Substitutions in a nanobody against 7,8-dihydroneopterin aldolase

Target, 7,8-dihydroneopterin aldolase from Bacteroidota: METKIPIGIIELEEMEFYAYHGCFKEENVVGNRFLANIAIKTDMGRPMQTDKIEDALNYVKVYELVRTEMQQTSNLLEHVTARIIDSLYRHFPEIQWCRVKVSKMNPPMGGQMKRVSVTLER

Starting nanobody, numbered sequentially along the chain: QVQLQESGGGLVQAGGSLRLSCTTSGFIDRIFNISWFRQAPGEEREFVGRIFMDDDVARYADSVKGRFTISRDNAKNTFYLQMNSLKTEDTAVYYCAAFLPDDDWLYWGQGTQVTVSS

Predicted complex (target, then binder):
Amino acid sequence: METKIPIGIIELEEMEFYAYHGCFKEENVVGNRFLANIAIKTDMGRPMQTDKIEDALNYVKVYELVRTEMQQTSNLLEHVTARIIDSLYRHFPEIQWCRVKVSKMNPPMGGQMKRVSVTLER
Amino acid sequence: QVQLQESGGGLVQAGGSLRLSCTTSGFIDRIFNISWFRQAPGEEREFVGRIFMDDDVARYADSVKGRFTISRDNAKNTFYLQMNSLKTEDTAVYYCAAFLPDDDWLYWGQGTQVTVSS
């Protein structure tokens, strides 16, 4: 028997959302543009062989999970990022690893900054 | 490399319990998670459960939730799969596997047979 199998990676890049995450009241009222980037490592042996959509990780469902969490306001990027990770594992317990990056674009800092991001891995 | 060895399999009557062990060696500090899988003859490998090294939180497939529990010893090199309320559908070879994120490979043990008789 083989002592190891290949783990593939699926990436959902630059998913765009308008949301209200932030510690400042004006952020919770006016909102900001956010990006989410997700990498997932999982066993892809079956879909590689069968070419069947039901055998693959459903990235449409992954997108919908992210959208749902992004629509629930958090004060901290760490919090919404953690909720996304928890949601992914709750719905896809078989995945081996994921990395989630949530970016707040043009944050209201007084200065010029393109984005602030939190990246968490699990 | 990481090496894994399962033990504790055997024959048990439906409704019974077994505890499997997975002993790890090698580069154990680099292990991100330990997973249990099972495979019945003529079937594809099925995910059973996983424990993460950073917080010892375990997750389970729906088919075993509430019946199976993953734990680890104090030395953090042996992992257990406690299987309760066993059903004949649980009959399979059980494998533990270690995921090391730097390698993008899942390293397997040799497996231990569990047979649940009615």

All structures and binding effects described here are computed, and none is measured.

1. In the D104R mutant, predicted recognition of the target is poorer than in the parent, here the starting nanobody. D104, in CDR3, makes a backbone-to-backbone hydrogen bond with target I7 and lies against target K41, forming a salt bridge. The mutant cannot be placed reliably on the target, plausibly because arginine puts a positive charge beside that lysine. The parent keeps D104.

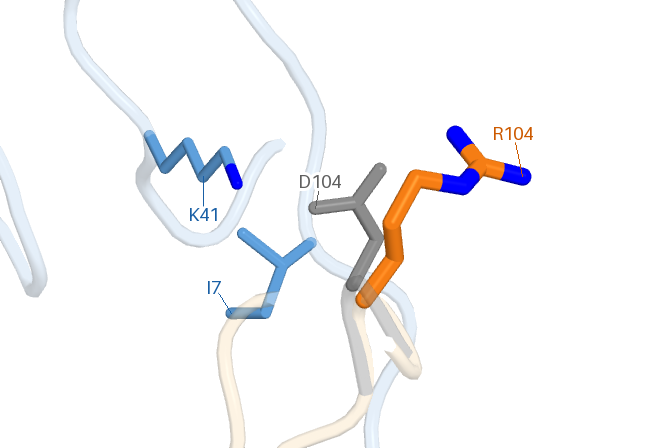
D104R beside target I7 and K41, with the old side chain in gray, the new one in orange and target residues in blue. Throughout, dashed lines are the polar contacts of just the one model drawn; the text follows the consensus of the predictions, so the two can differ.

2. When introduced into the parent, D54A has essentially no effect on predicted binding. D54, in CDR2, forms a salt bridge with target R122, while alanine makes no lasting contact. Binder D55 also loses its bridge to R122, and binder D104 its packing against target K41. These charge pairs seem to add little, as is common for salt bridges that compete with water. The parent is unchanged.

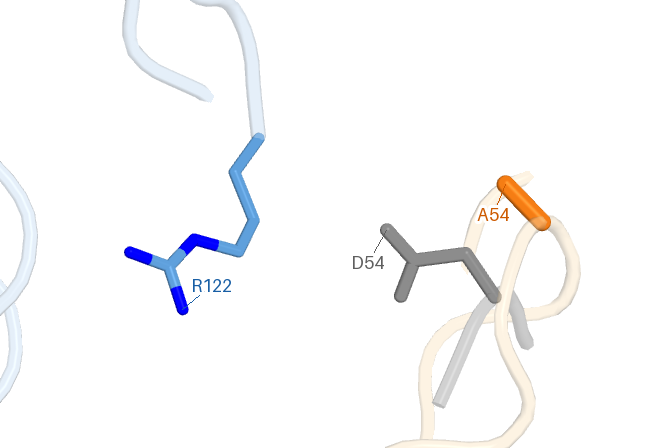
D54A with target R122.

3. Carrying D54L+F99R+D104F+L106F, the nanobody is predicted to bind more weakly than the parent. The two aspartates pair with target R122 and K41, while F99 and L106 of CDR3 both rest against target I7 and Q96. No dependable complex emerges for the mutant. Arginine at 99 may be ill suited to a spot beside target I7 and K41, but its effect cannot be separated from the others. None is kept.

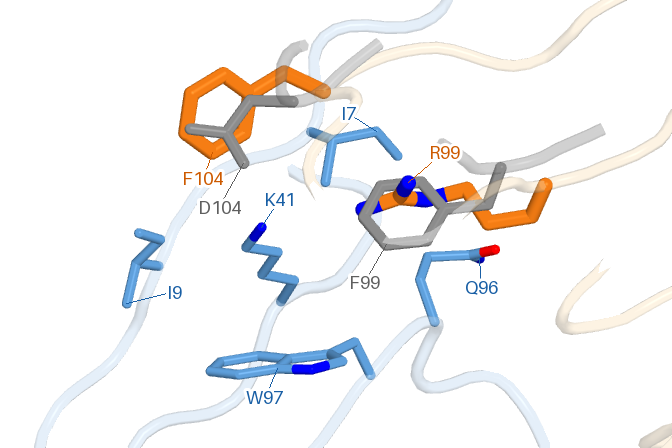
D104F and F99R among target I7, I9, K41, Q96 and W97.

4. With F52W, interaction with the target is expected to be strongly favored over the parent's. Both the old and the new CDR2 ring lie against target Y89 and R122, but the larger indole probably offers more surface to the tyrosine ring and the flat guanidinium group. Nearby, binder R59 gains a hydrogen bond to the backbone of target Y89 and contact with target R90, while binder D104 loses its packing against target K41. This mutant becomes the parent.

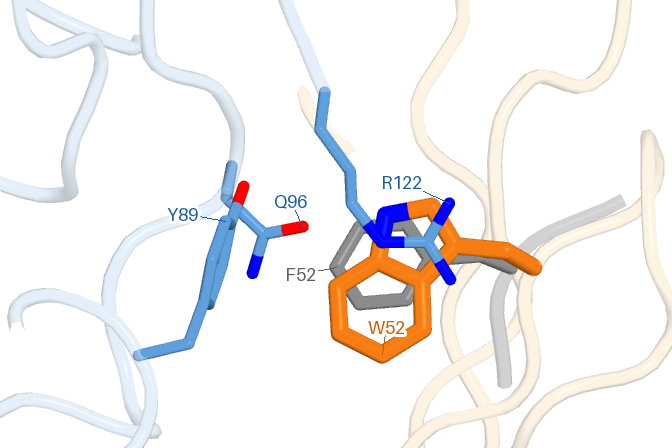
F52W with target Y89, Q96 and R122.

5. In silico, the affinity of W52Y+V57I+P101L+L106K declines sharply relative to the parent. In CDR2, W52 covers target Y89 and R122, and V57 only grazes the latter. In CDR3, the P101 backbone hydrogen-bonds to target K41, and L106 nestles against target I5, I7 and Q96. The mutant's position is uncertain. A smaller ring at 52 and a charge beside the target isoleucines are both plausible causes. The parent stands.

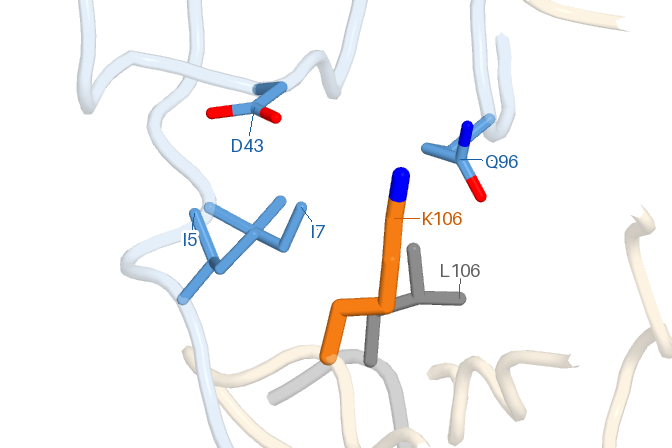
L106K near target I5, I7, D43 and Q96.

6. In the N33V+S35A mutant, the modelled interaction is greatly weakened relative to the parent. In CDR1, N33 hydrogen-bonds to the backbone of target Q96, and S35 brushes the same residue. Neither new side chain can form a hydrogen bond, and no convincing complex is predicted. The area around target Q96 may need a polar partner, though either substitution could be responsible. Both are dropped.

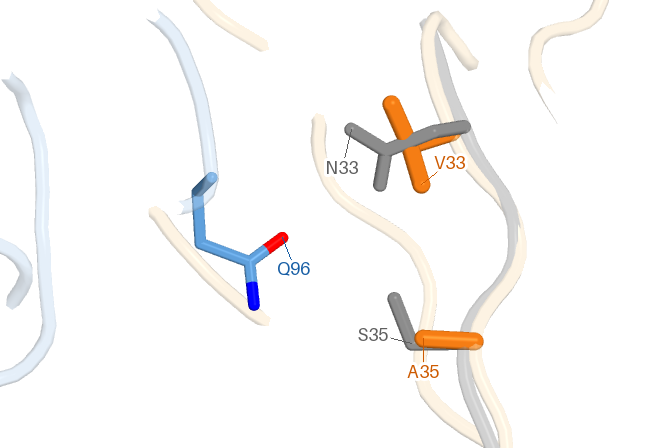
N33V+S35A, laid onto the parent's pose, with target Q96.

7. In the W105E mutant, predicted recognition is far poorer than in the parent. W105, in CDR3, spreads across target K4, I5 and P6. Glutamate retains only the contact with K4, adding a salt bridge to it. Elsewhere, binder D104 regains packing against target K41, and binder R59 loses its bond to target Y89. A charge pair apparently cannot replace broad aromatic coverage of this strand, and W105 stays.

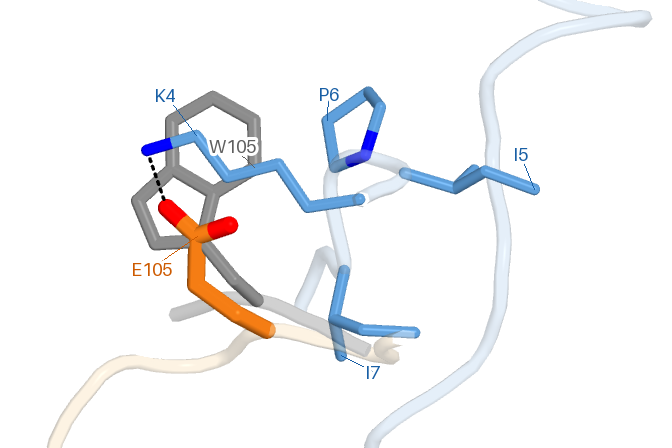
W105E alongside target K4, I5, P6 and I7.

8. When introduced into the parent, W52F+D104P impairs predicted binding. Proline preserves the CDR3 backbone hydrogen bond with target I7, and phenylalanine still meets target Y89 and R122. However, binder R59 loses the contacts with target Y89 and R90 that arrived with tryptophan. Undoing the substitution from mutant 4 could account for the decline, leaving proline's own effect unknown. Neither is carried forward.

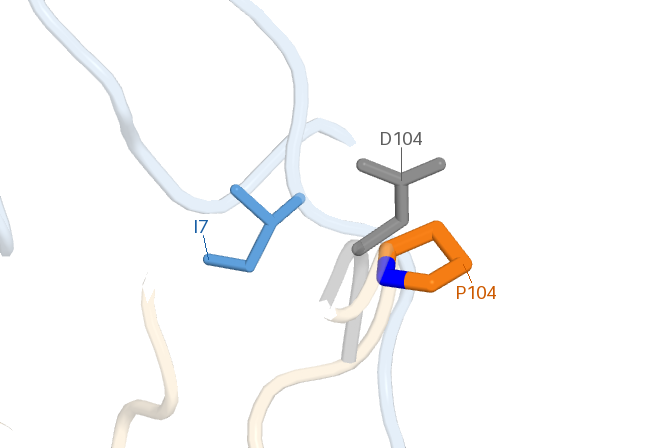
D104P with target I7.

9. Carrying R50L+R59I+W105P+L106I, the nanobody is predicted to be a much weaker binder than the parent. The CDR2 arginines hydrogen-bond to the target backbone, R50 at P93, E94 and I95, and R59 at Y89 and R90. Binder W105 and L106 hold the strand around target I5. The mutant has no well-defined placement. Aliphatic side chains cannot supply the arginines' bonds, and proline lacks tryptophan's breadth, so several losses may combine. The set is discarded.

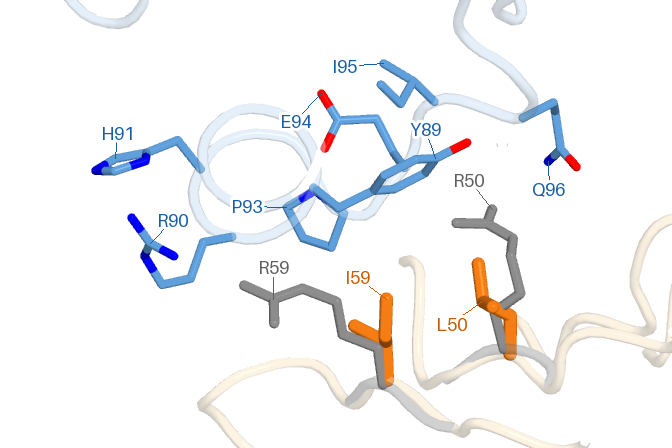
R50L and R59I, laid onto the parent's pose, with target Y89, R90, P93, E94 and I95.

10. With R50Y+D104M, interaction is expected to be strongly disfavored relative to the parent. Tyrosine leans on target Y89 and bonds to the backbone of P93, but arginine's bonds to target E94 and I95 disappear. Methionine keeps the backbone bond with target I7 and adds packing against G8, I9 and K41. Binder S35 and R45 gain contacts as R59 loses some. The added contacts may fail to offset a looser hold on the target loop, although neither substitution is isolated here. The parent remains.

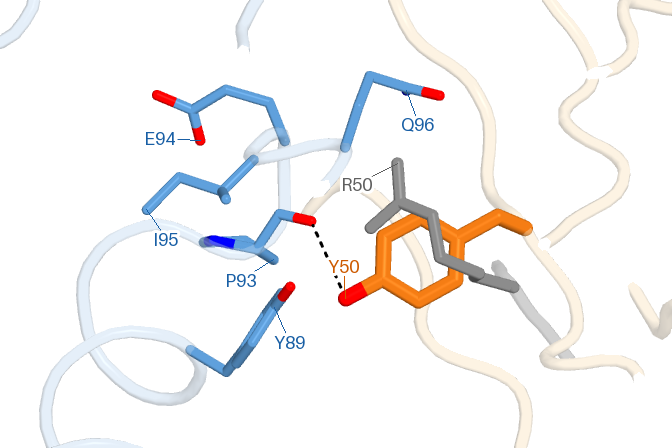
R50Y facing target Y89, P93, E94, I95 and Q96.

11. In silico, the affinity of L106E declines relative to the parent. Glutamate preserves the backbone bond with target I5 and the packing against I7 and Q96, and adds a hydrogen bond to Q96. It gives up leucine's packing against target I5, and binder R59 loses contacts with target Y89 and R90. Placing a carboxylate beside isoleucines probably costs more than the new bond returns. L106 is retained.

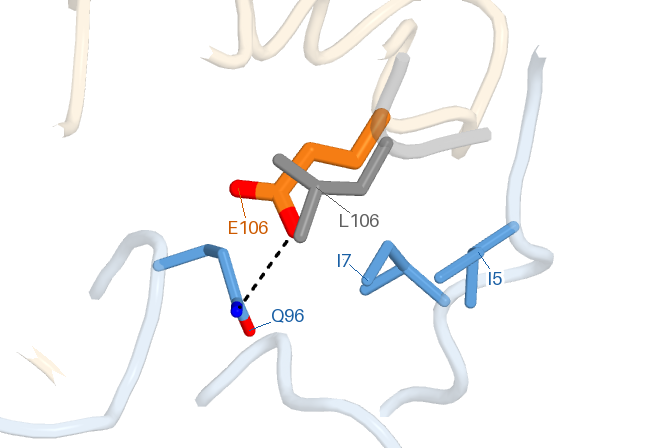
L106E with target I5, I7 and Q96.

12. In the I31L+F32Y+R59G+P101D mutant, the modelled interaction is stronger than the parent's. In CDR1, neither residue at 31 engages the target steadily, and Y32 meets target W97 and R122 as F32 does. G59 gives up the contacts with target Y89 and R90, and D101 lacks the backbone bond to target K41. Binder N33 gains a bond to target Q96, framework Y95 reaches target M1, and binder F99 leaves target W97. Removing a positive charge near target R90 may help, but no single substitution can be credited. All four pass into the new parent.

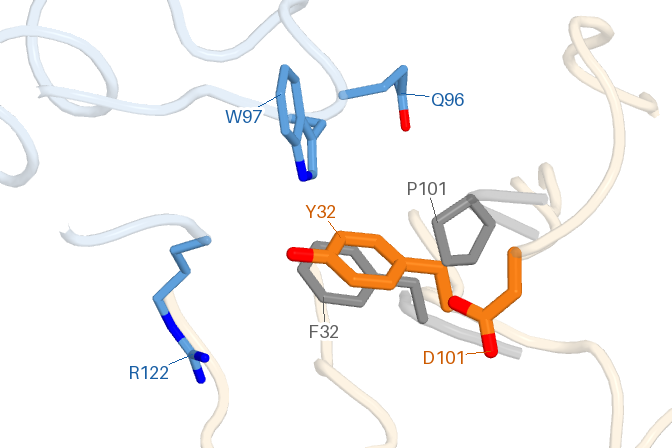
F32Y and P101D with target Q96, W97 and R122.

13. In the Y32F+D101R mutant, predicted recognition is improved over the parent. The restored phenylalanine rests against target W97 and R122 just as tyrosine does, and neither residue at CDR3 position 101 makes a persistent contact. Binder D54 loses its salt bridge with target R122, and framework W108 its packing against target I5. The contacts do not explain the gain. This mutant becomes the parent.

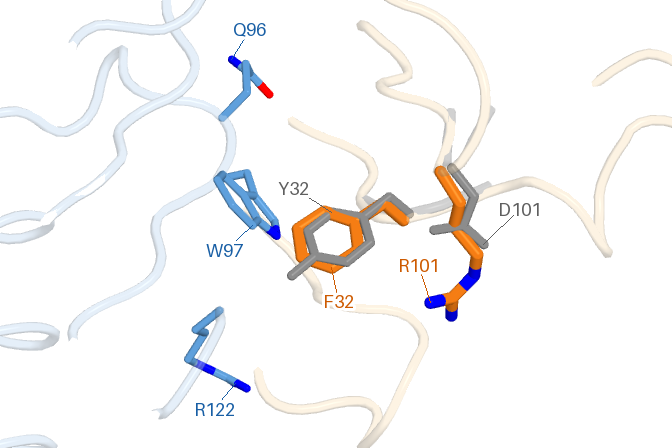
Y32F+D101R with target Q96, W97 and R122.

14. When introduced into this parent, W52F impairs predicted binding. The smaller ring still touches target Y89 and R122, while binder R50 gains contact with target Y89 and binder W108 with target I5. The result mirrors mutant 4 in a different background, supporting the idea that the extent of the aromatic surface matters even when its partners stay the same. W52 is kept.

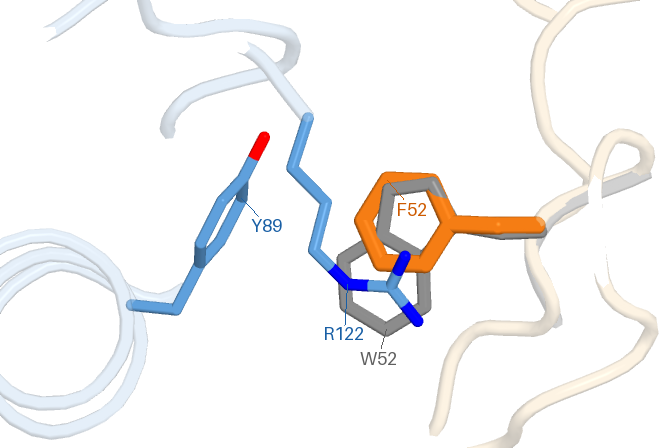
W52F with target Y89 and R122.

15. Carrying D29S+W52Y+M53L+L106Q, the nanobody is expected to bind far more weakly than the parent. D29 in CDR1 and M53 in CDR2 have no regular target partners, whereas W52 covers target Y89 and R122, and L106 sits against target I5 and I7. No reliable binding arrangement is found. Mutants 11 and 14 cast suspicion on the polar residue at 106 and the smaller ring at 52, without settling the cause. The parent is unchanged.

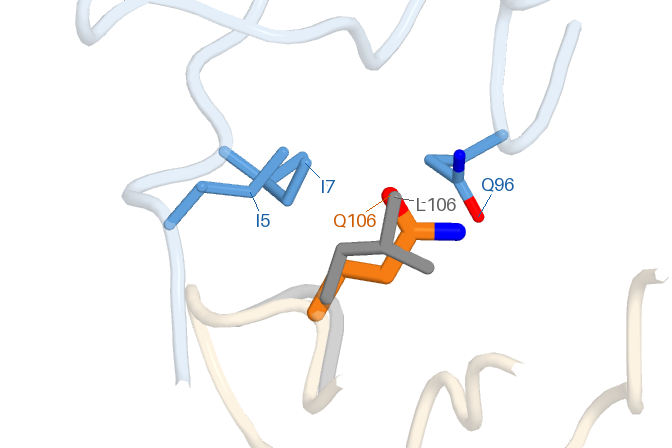
L106Q beside target I5, I7 and Q96.

16. With W52E+F99L, the computed interaction is heavily disfavored compared with the parent's. Both substitutions remove aromatic rings, W52 from target Y89 and R122, and F99 from target I7, K41 and Q96. Glutamate could in principle pair with target R122, yet the mutant settles into no trustworthy complex. Lost ring packing is a likely reason, with each position's share unresolved. Both aromatic residues stay.

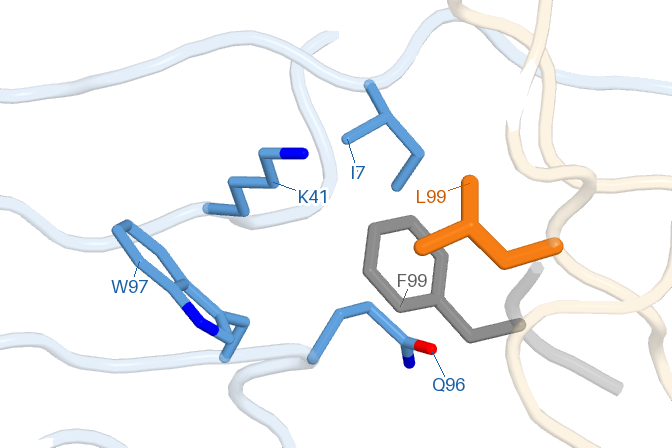
F99L among target I7, K41, Q96 and W97.

17. In silico, the affinity of D104F falls below the parent's. In this parent, the aspartate's steady contact is its backbone bond with target I7. Phenylalanine keeps that bond and adds packing against target I9, while binder W108 regains contact with target I5. These contacts do not account for the decline, which shows that extra packing need not improve a prediction. D104 remains.

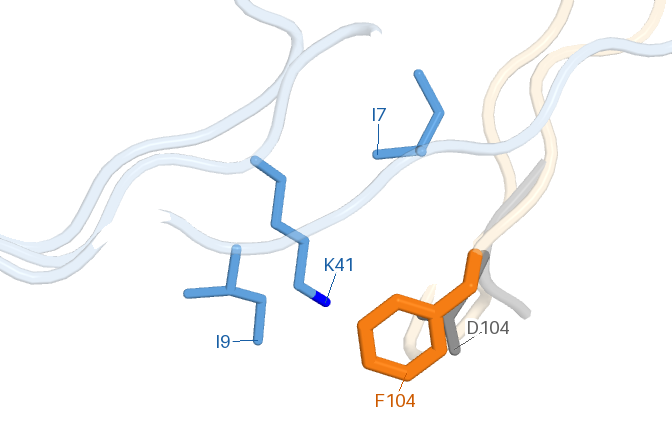
D104F with target I7, I9 and K41.

18. In the S35Y+D55K+W105Y+L106I mutant, the predicted interaction is much weaker than the parent's. Binder S35 lightly contacts target Q96, D55 pairs with target R122, and W105 and L106 line the target strand from K4 to I7. The mutant cannot be positioned with confidence. Crowding at 35, charge repulsion at 55 and a poorer fit along the strand are all possible, and none is tested alone. The substitutions are dropped.

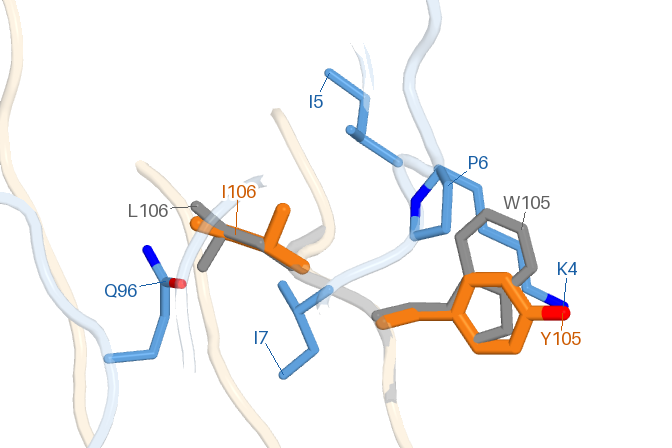
L106I and W105Y with target K4, I5, P6, I7 and Q96.

19. In the R50I mutant, predicted recognition is far poorer than in the parent. R50 reaches from CDR2 to hydrogen-bond with the backbone of target P93 and I95. Isoleucine is shorter, has no side-chain donors and yields no credible complex. Consistent with mutants 9 and 10, this single substitution suggests that arginine anchors the nanobody to the loop's carbonyl groups. R50 is retained.

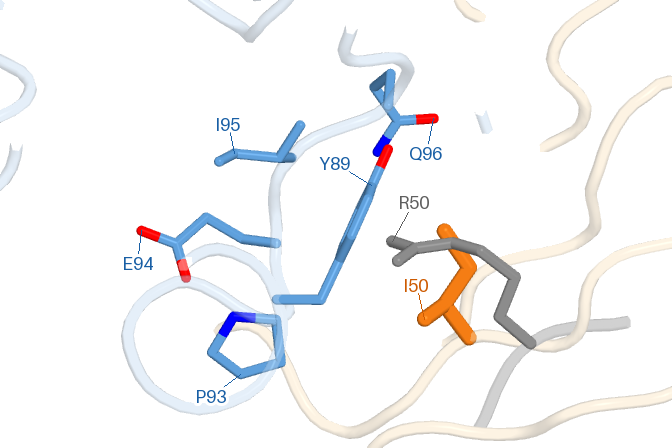
R50I facing target Y89, P93, E94, I95 and Q96.

The best design overall is mutant 13, which differs from the start by I31L+F52W+R59G+P101R. It is predicted to bind far better than the starting nanobody, and its interface is modelled with confidence.

Final sequence: QVQLQESGGGLVQAGGSLRLSCTTSGFIDRLFNISWFRQAPGEEREFVGRIWMDDDVAGYADSVKGRFTISRDNAKNTFYLQMNSLKTEDTAVYYCAAFLRDDDWLYWGQGTQVTVSS

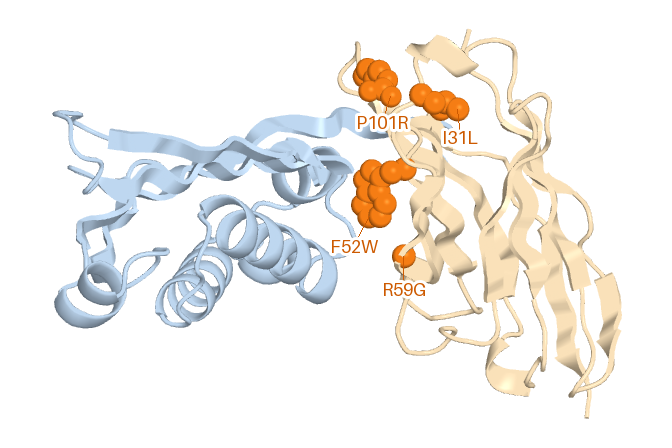
The whole final complex, with the target in pale blue, the binder in pale orange and side chains that differ from the start as orange spheres.

Against this target, the predictions favor a binder that pairs its backbone with the N-terminal stretch and covers the side chains there. Binder D104, L106 and W108 hydrogen-bond to the backbone of target I7, I5 and T3, respectively. A broad aromatic ring at 105 and a nonpolar leucine at 106 each fare better than glutamate, and aspartate at 104 fares better than arginine or phenylalanine. Binder F99 adds packing beside them, though it is never varied alone.

In CDR2, the clearest preferences are tryptophan at 52, against target Y89 and R122, and arginine at 50, bonding to the target loop from P93 to I95. The favored design also keeps F32 against target W97 and R122, a polar N33 at target Q96, and the acidic E44 and D55 opposite target R46 and R122. Binder positions 31, 54, 59 and 101 appear more tolerant of change.

The predictions argue against shrinking the ring at 52, removing the hydrogen-bond donors at 50, stripping the polar groups from 33 and 35 together, or placing a positive charge at 104. They also disfavor trading nonpolar coverage of the target strand for a new salt bridge or hydrogen bond.